Interviewer: The target is an ACT domain-containing protein from Thermodesulfobacteriota: MTTAILKGFLTPMVQDTVNFVNATLLAGERGIRVAEARARSDEYVNLLTVKAVANGTVNSVAGTIFGRKELRVVKINNFRLELAPQGKFIVIHNNDKPGAIGSIGTLLGTHQVNISQMRVGQQEDGDKTMIYFRTDNPIPDPVMQELRRLPLIIDVMAFEL

The starting minibinder is: SPRFVLEVLKNLLLILLAMLDHKQQQGDKKAVKKAKKKIKKAIKEVKKAMKAVEKMEAEEANN

Backbone model:
Amino acid sequence: MTTAILKGFLTPMVQDTVNFVNATLLAGERGIRVAEARARSDEYVNLLTVKAVANGTVNSVAGTIFGRKELRVVKINNFRLELAPQGKFIVIHNNDKPGAIGSIGTLLGTHQVNISQMRVGQQEDGDKTMIYFRTDNPIPDPVMQELRRLPLIIDVMAFEL
Amino acid sequence: SPRFVLEVLKNLLLILLAMLDHKQQQGDKKAVKKAKKKIKKAIKEVKKAMKAVEKMEAEEANN
Repeated sequence: MTTAILKGFLTPMVQDTVNFVNATLLAGERGIRVAEARARSDEYVNLLTVKAVANGTVNSVAGTIFGRKELRVVKINNFRLELAPQGKFIVIHNNDKPGAIGSIGTLLGTHQVNISQMRVGQQEDGDKTMIYFRTDNPIPDPVMQELRRLPLIIDVMAFEL
Repeated sequence: SPRFVLEVLKNLLLILLAMLDHKQQQGDKKAVKKAKKKIKKAIKEVKKAMKAVEKMEAEEANN
């Protein structure tokens, strides 16, 4: 592990914490796993993946460190995207067809929602997209419901971290 | 640094928690509630470890 170039006693403490979190999370049917893995491609180093299995449904989130202080989420389920997991943002799961981004942008603009960042991610083994929008303020629930009603939208999730 | 790895883990768990909370609102309540409880416990333990690492790093910086 390239991230294992750490001070001796600090490395065991991090591993003990990861082991404790795993032991805490693995109770039940399929549990939740934390995995630390070095990516063998040039894309990512020091990748951490967290998975939760509930009622047969798997959800996973993977993140990495760029430089010394930059945390990036790089995968949500089977969608590759890059986002900073800080502040207020929404993630939109949508059909990848013409007009999807435009309709989202028009709706947000109509409601005067300021977007400071946007990232588009693609499904690894499919034809759907996942779009990240960073906002200055939380999006009101009525606007979230309007987003969910747009024809090409599959789901919309809001985060405040 | 070790503190930053724990910070990554905390934020991934927070995102996973929010995703499960969203699914619970869509009617998958029992299994999702149990998973959310475990994630919240895990987040608390990560926060404890971050404080411990912060103290160790502060003591180390006093060299």

Designer: Every structure and every change in binding described here is a computed prediction, not a measurement.

Interviewer: M19, in the binder's first helix, rests against target N59, I76, M157 and F159. Is M19->F expected to be affinity-enhancing or affinity-reducing?

Designer: Expected to be reducing. Phenylalanine keeps target N59 and M157 but loses I76 and F159, and binder K23 comes off N59. A rigid ring probably fits less well than flexible methionine. The starting design remains the reference, the best so far, on which the next mutation is made.

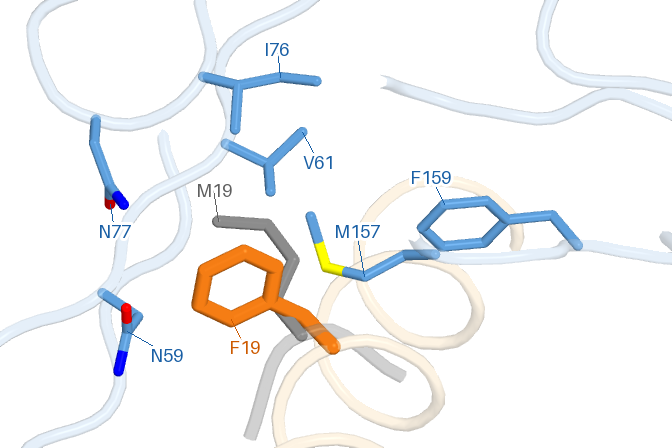
M19->F, with the old side chain in gray, the new in orange, and target N59, I76, M157 and F159 in blue. Each close-up shows one of several predicted models, with close polar atoms joined by dashes; a bond that most other predictions lack is treated as absent in the text.

Interviewer: D28, in the binder's loop, grazes target N55. Describe the predicted binding consequence of D28->S.

Designer: None. Serine has no lasting target contact, and binder F4 loses target R68. Neither contact seems to matter much, and D28 stays.

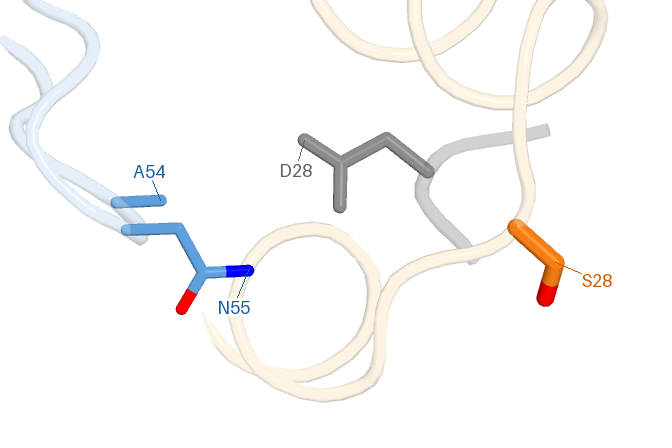
D28->S beside target A54 and N55.

Interviewer: I39, in the binder's second helix, lies against target I32. Does I39->V favour binding or disfavour it?

Designer: Favours it, in the prediction. The smaller valine only brushes target A27 and A52, so the contacts don't explain the gain. This variant becomes the reference.

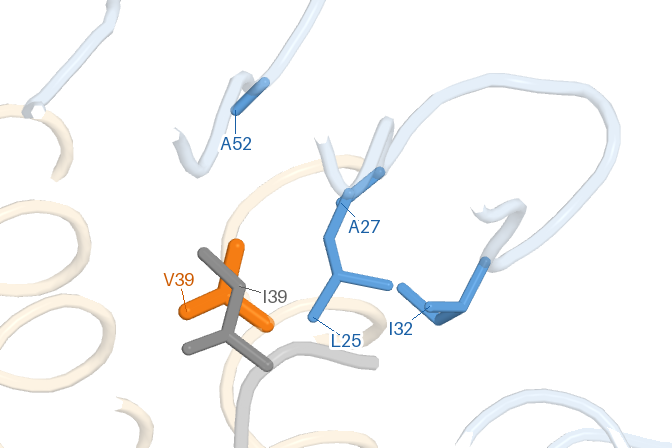
I39->V with target L25, A27, I32 and A52.

Interviewer: Binder M19 now touches target V61 as well as N59, I76, M157 and F159. Is binding lost with M19->Q?

Designer: Yes, predicted binding declines. Glutamine makes only glancing contacts in that patch and misses target F159, while binder L20 loses target A52. Though similar to methionine in size, it is probably too polar for this mostly hydrophobic surface. M19 stays.

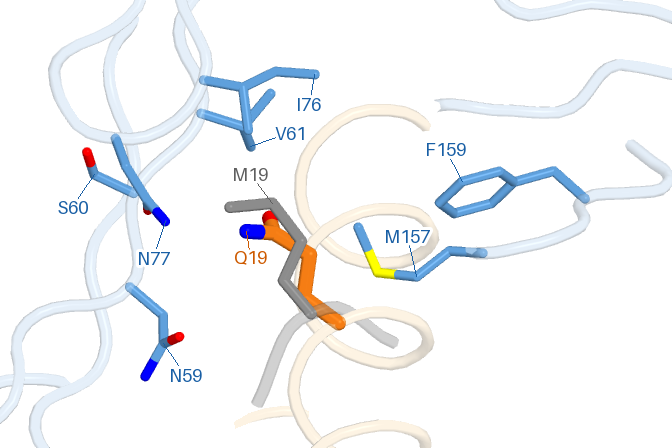
M19->Q among target N59, V61, I76, M157 and F159.

Interviewer: K38, in the binder's second helix, lies along target loop residues G28, E29 and G31. So if I introduce K38->S, does binding go down?

Designer: No, it's predicted to hold steady. Serine just skims target T24, G28 and I32, which suggests that lysine's reach to the loop adds little. The reference is unchanged.

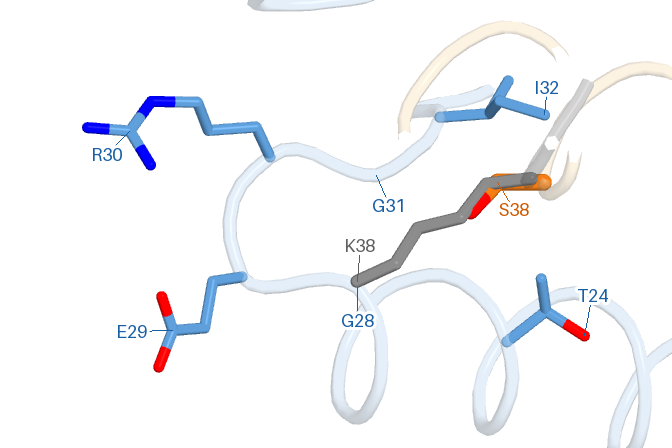
K38->S with target T24, G28, E29, G31 and I32.

Interviewer: L13, in the binder's first helix, meets target V50. Is L13->I expected to enhance affinity or reduce it?

Designer: Expected to reduce it. Isoleucine still meets V50, but binder M19 loses target V61, even as binder L9 gains target L48. Branching close to the backbone may suit the helix and its packing less well. Leucine is kept.

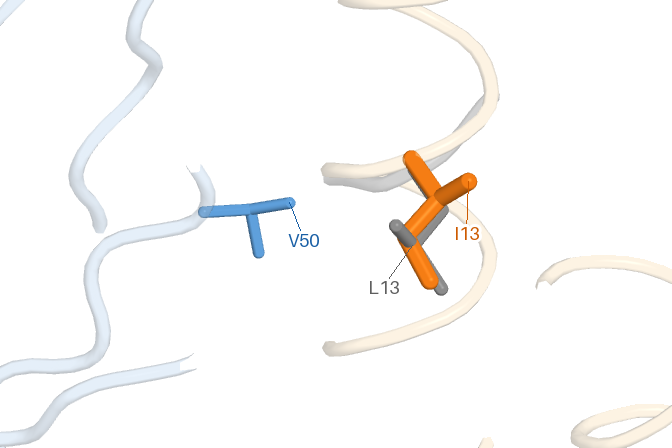
L13->I next to target V50.

Interviewer: L16, midway along the same binder helix, nestles among target V50, K51, A52, N59 and V61. What is predicted for binding with L16->N?

Designer: Decline. It is a large one. Asparagine hydrogen-bonds to the backbone of target V50 and touches N59, but the binder shifts, and its V8, M19 and L20 each lose a contact. The bond probably cannot repay the loss of a leucine buried against the target's strands. L16 stays.

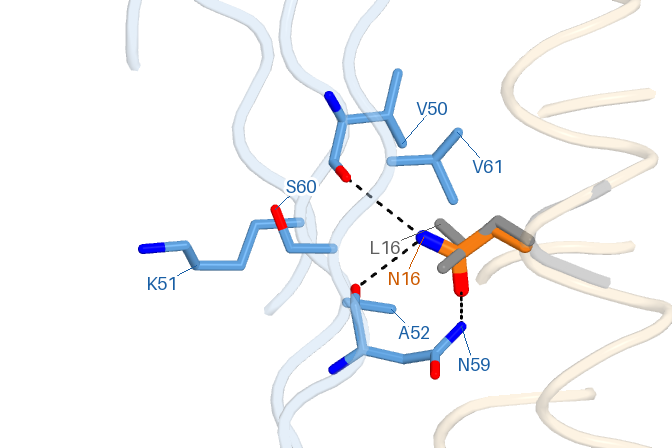
L16->N among target V50, K51, A52, N59 and V61.

Interviewer: V8, earlier in that binder helix, contacts target L48, I65 and L71. Does V8->L favour binding or disfavour it?

Designer: It's predicted to favour it. Leucine keeps target L48 and L71 and trades I65 for G63 and T64. Nearby, binder E7 gains target L71, binder L12 gains target V61, and binder N11 moves from target L71 to P85, though binder F4 loses I65. The longer hydrophobic side chain likely fills the space better. This is the new reference.

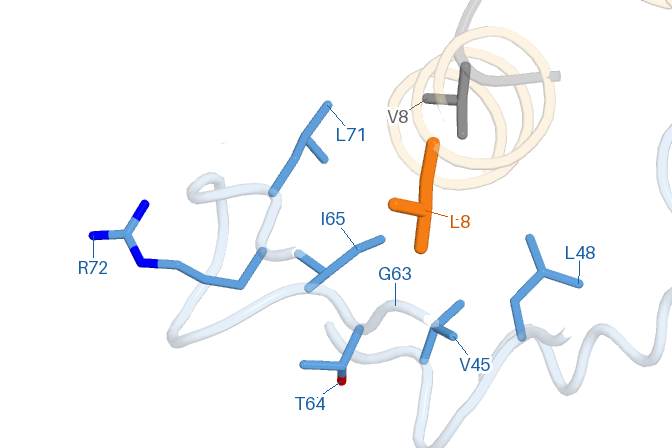
V8->L with target L48, G63, T64, I65 and L71.

Interviewer: V5, near the start of the binder's first helix, touches target V14. Is binding lost with V5->E?

Designer: No, it's preserved in the prediction. Glutamate leans on target I65 instead, and binder P2, L6 and L9 pick up target T2, L6 and L10, respectively. This end seems able to rearrange at little cost. The reference keeps valine.

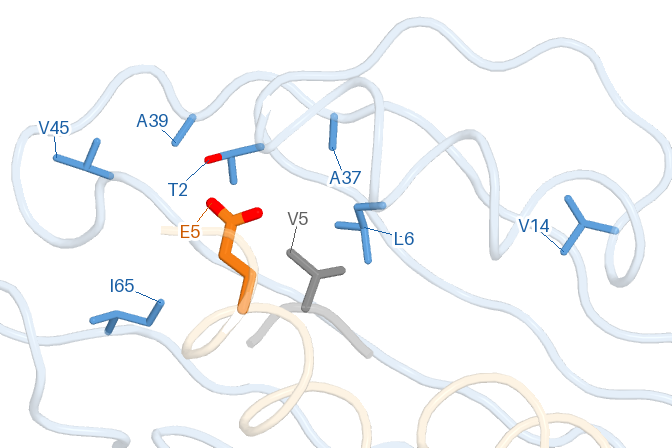
V5->E with target T2, L6, V14 and I65.

Interviewer: Binder L8 sits against target L48, G63, T64 and L71. If I introduce L8->N, does binding go down?

Designer: Yes, it's expected to drop. Asparagine hydrogen-bonds to the backbone of target G63 and keeps T64 and L71, but loses L48. Both valine and leucine reach L48, so that hydrophobic contact may be worth more than the polar bond. L8 stays.

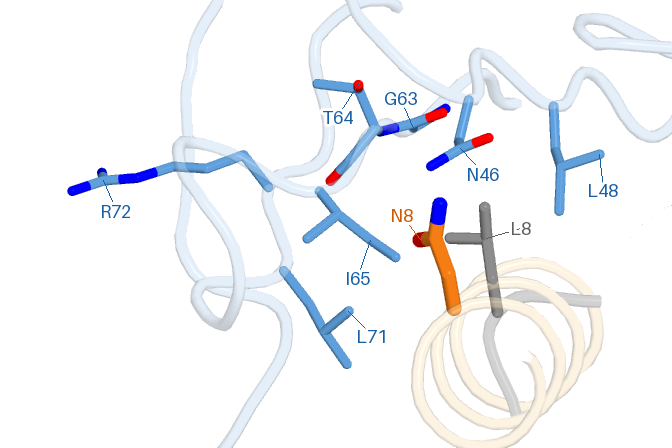
L8->N beside target L48, G63, T64 and L71.

Interviewer: K23, late in the binder's first helix, rests on target N59. Is K23->Q expected to be affinity-enhancing or affinity-reducing?

Designer: Expected to be enhancing. Glutamine hydrogen-bonds to target N59 and the backbone of A54, and touches T57. Binder F4 regains target I65, while binder Q26 loses a hydrogen bond to target D155. An amide can both donate and accept hydrogen bonds, which probably suits this polar edge. The mutation joins the reference.

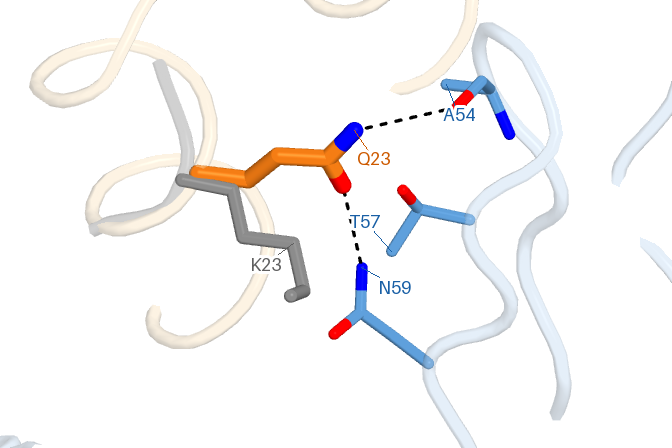
K23->Q with target A54, T57 and N59.

Interviewer: P2, at the tip of the binder's first helix, has no stable target contact in the reference. Give me the predicted consequence of P2->L.

Designer: None. Leucine reaches target F20 and the binder shifts, with its V39 gaining target I32 and its F4 losing target I65. These changes may offset each other, and the step isn't carried forward.

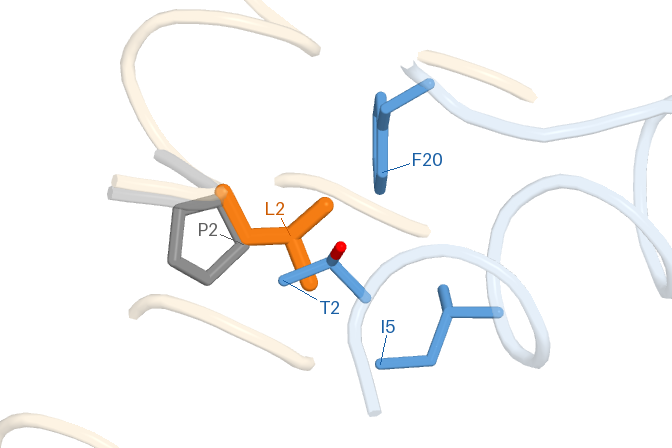
P2->L with target T2, I5 and F20.

Interviewer: E45, in the binder's second helix, lies against target F9. Does E45->K favour binding or disfavour it?

Designer: Neither, it seems from the prediction. Lysine lies against target F20 instead. Either side chain can lay its carbon stem on an aromatic ring, which may be why reversing the charge matters so little. E45 stays.

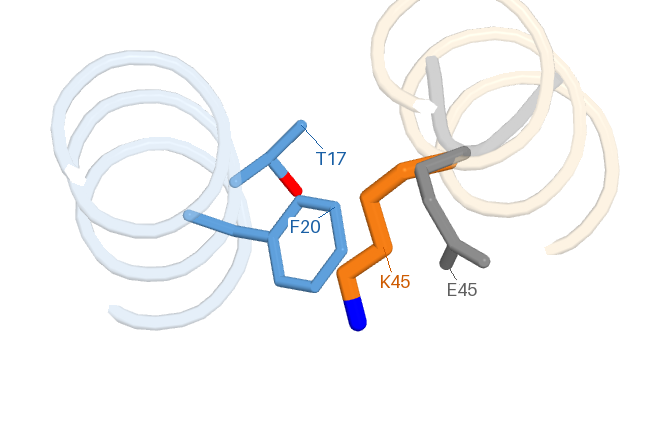
E45->K with target T17 and F20, the old binder overlaid on the new pose.

Interviewer: A42, in the same binder helix, hardly reaches target F9. Is binding lost with A42->L?

Designer: No, predicted binding is preserved. Leucine settles against target M13 and I32, while binder F4 loses target I65. Extra hydrophobic bulk here apparently brings no net benefit, so the reference stands.

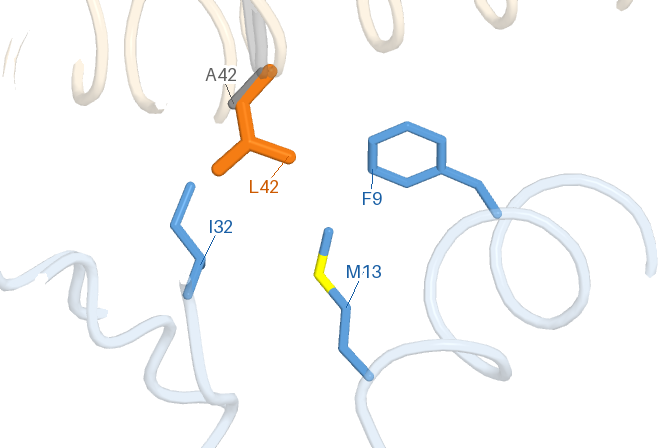
A42->L with target F9, M13 and I32.

Interviewer: N11, in the binder's first helix, touches target P85 and hydrogen-bonds to its backbone. So if I introduce N11->P, does binding go down?

Designer: No, it's computed to hold steady. Proline still touches P85 without the hydrogen bond, and binder E7 loses target L71. Proline usually strains a helix, and the contacts don't explain why it is tolerated. N11 is retained.

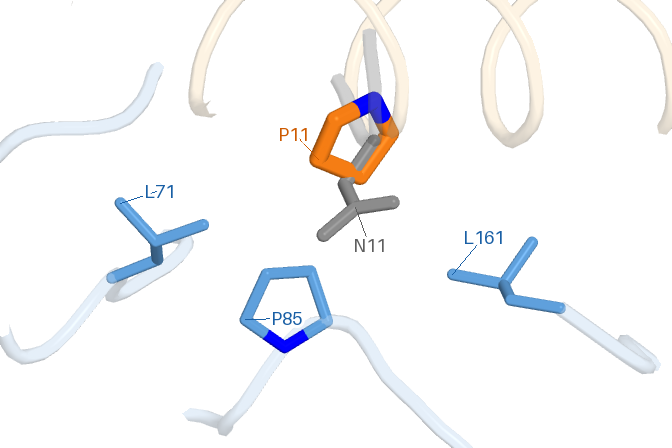
N11->P near target L71, P85 and L161.

Interviewer: F4, early in that binder helix, contacts target I65 and K69. Is F4->M expected to enhance affinity or reduce it?

Designer: Expected to do neither. Methionine keeps both contacts and adds target L71, so an aromatic ring seems unnecessary here. The reference keeps F4.

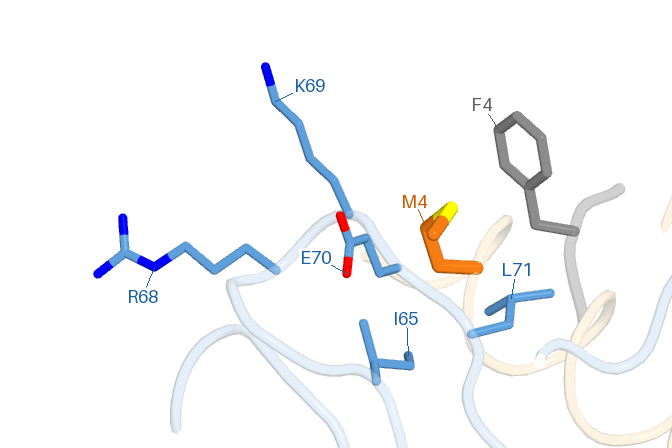
F4->M with target I65, K69 and L71.

Interviewer: Back to binder L8, against target L48, G63, T64 and L71. Describe the predicted binding consequence of L8->R.

Designer: Decline. Arginine hydrogen-bonds to the backbones of target I65, R68 and E70 and keeps L71, but leaves L48, G63 and T64. Binder N11 also loses its bond to target P85. As with asparagine, polar bonds seem a poor exchange for hydrophobic contact with L48. Leucine stays.

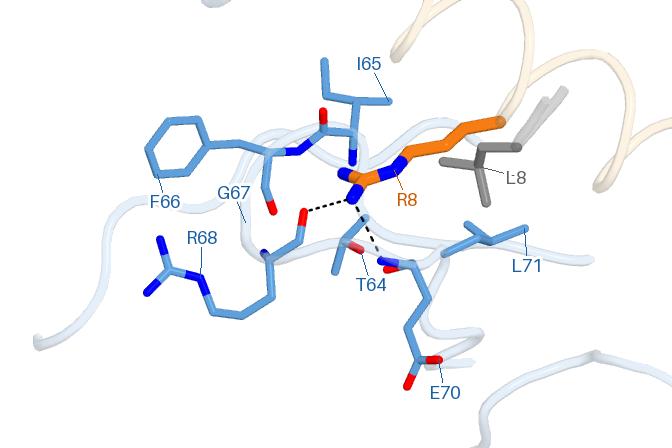
L8->R with target T64, I65, R68, E70 and L71.

Interviewer: L20, in the binder's first helix, presses on target A52. Does L20->N favour binding or disfavour it?

Designer: Strongly disfavours it, by prediction. Asparagine makes only faint contact with target A52 and N59, and binder F4 loses target I65. Leucine probably covers the hydrophobic patch beside binder L16 in a way a short polar group cannot. L20 stays.

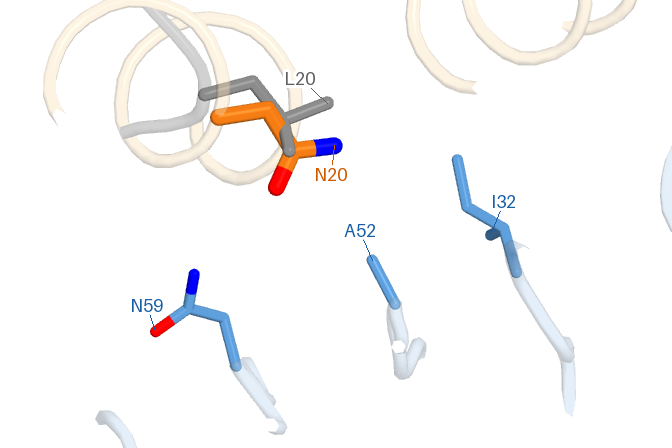
L20->N with target I32, A52 and N59.

Interviewer: Which design comes out best overall?

Designer: The one carrying V8->L/K23->Q/I39->V. It is predicted to bind far better than the start, and its interface is modelled with confidence.

Its sequence is: SPRFVLELLKNLLLILLAMLDHQQQQGDKKAVKKAKKKVKKAIKEVKKAMKAVEKMEAEEANN

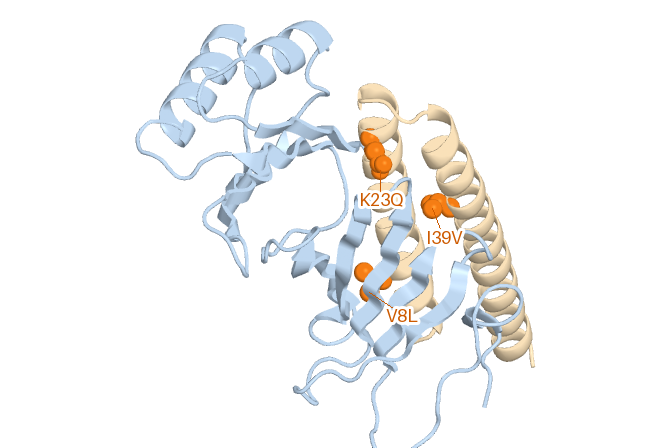
The whole final complex, with the target pale blue, the binder pale orange, and the side chains from V8->L/K23->Q/I39->V as orange spheres.

Interviewer: What does this target want from a binder?

Designer: The predictions favour a helix that lays a hydrophobic face across the target's strands. Binder L16 and L20, around target V50 and A52, suffer most when made polar. At binder position 8, leucine against target L48 and L71 does better than valine, asparagine or arginine. Shape appears to count too, with leucine preferred to isoleucine at binder position 13, and methionine to phenylalanine or glutamine at 19. Binder L12, I15 and H22 also sit in the modelled interface, though no step tests them.

At the polar edge, the predictions favour glutamine at binder position 23, bonding to target A54 and N59. In the second helix they prefer valine to isoleucine at 39, for reasons that remain unclear. The mutations at binder positions 2, 4, 5, 11, 28, 38, 42 and 45 make little difference. The main thing to avoid, on these predictions, is trading the central hydrophobic side chains for polar or charged ones, even when new hydrogen bonds appear.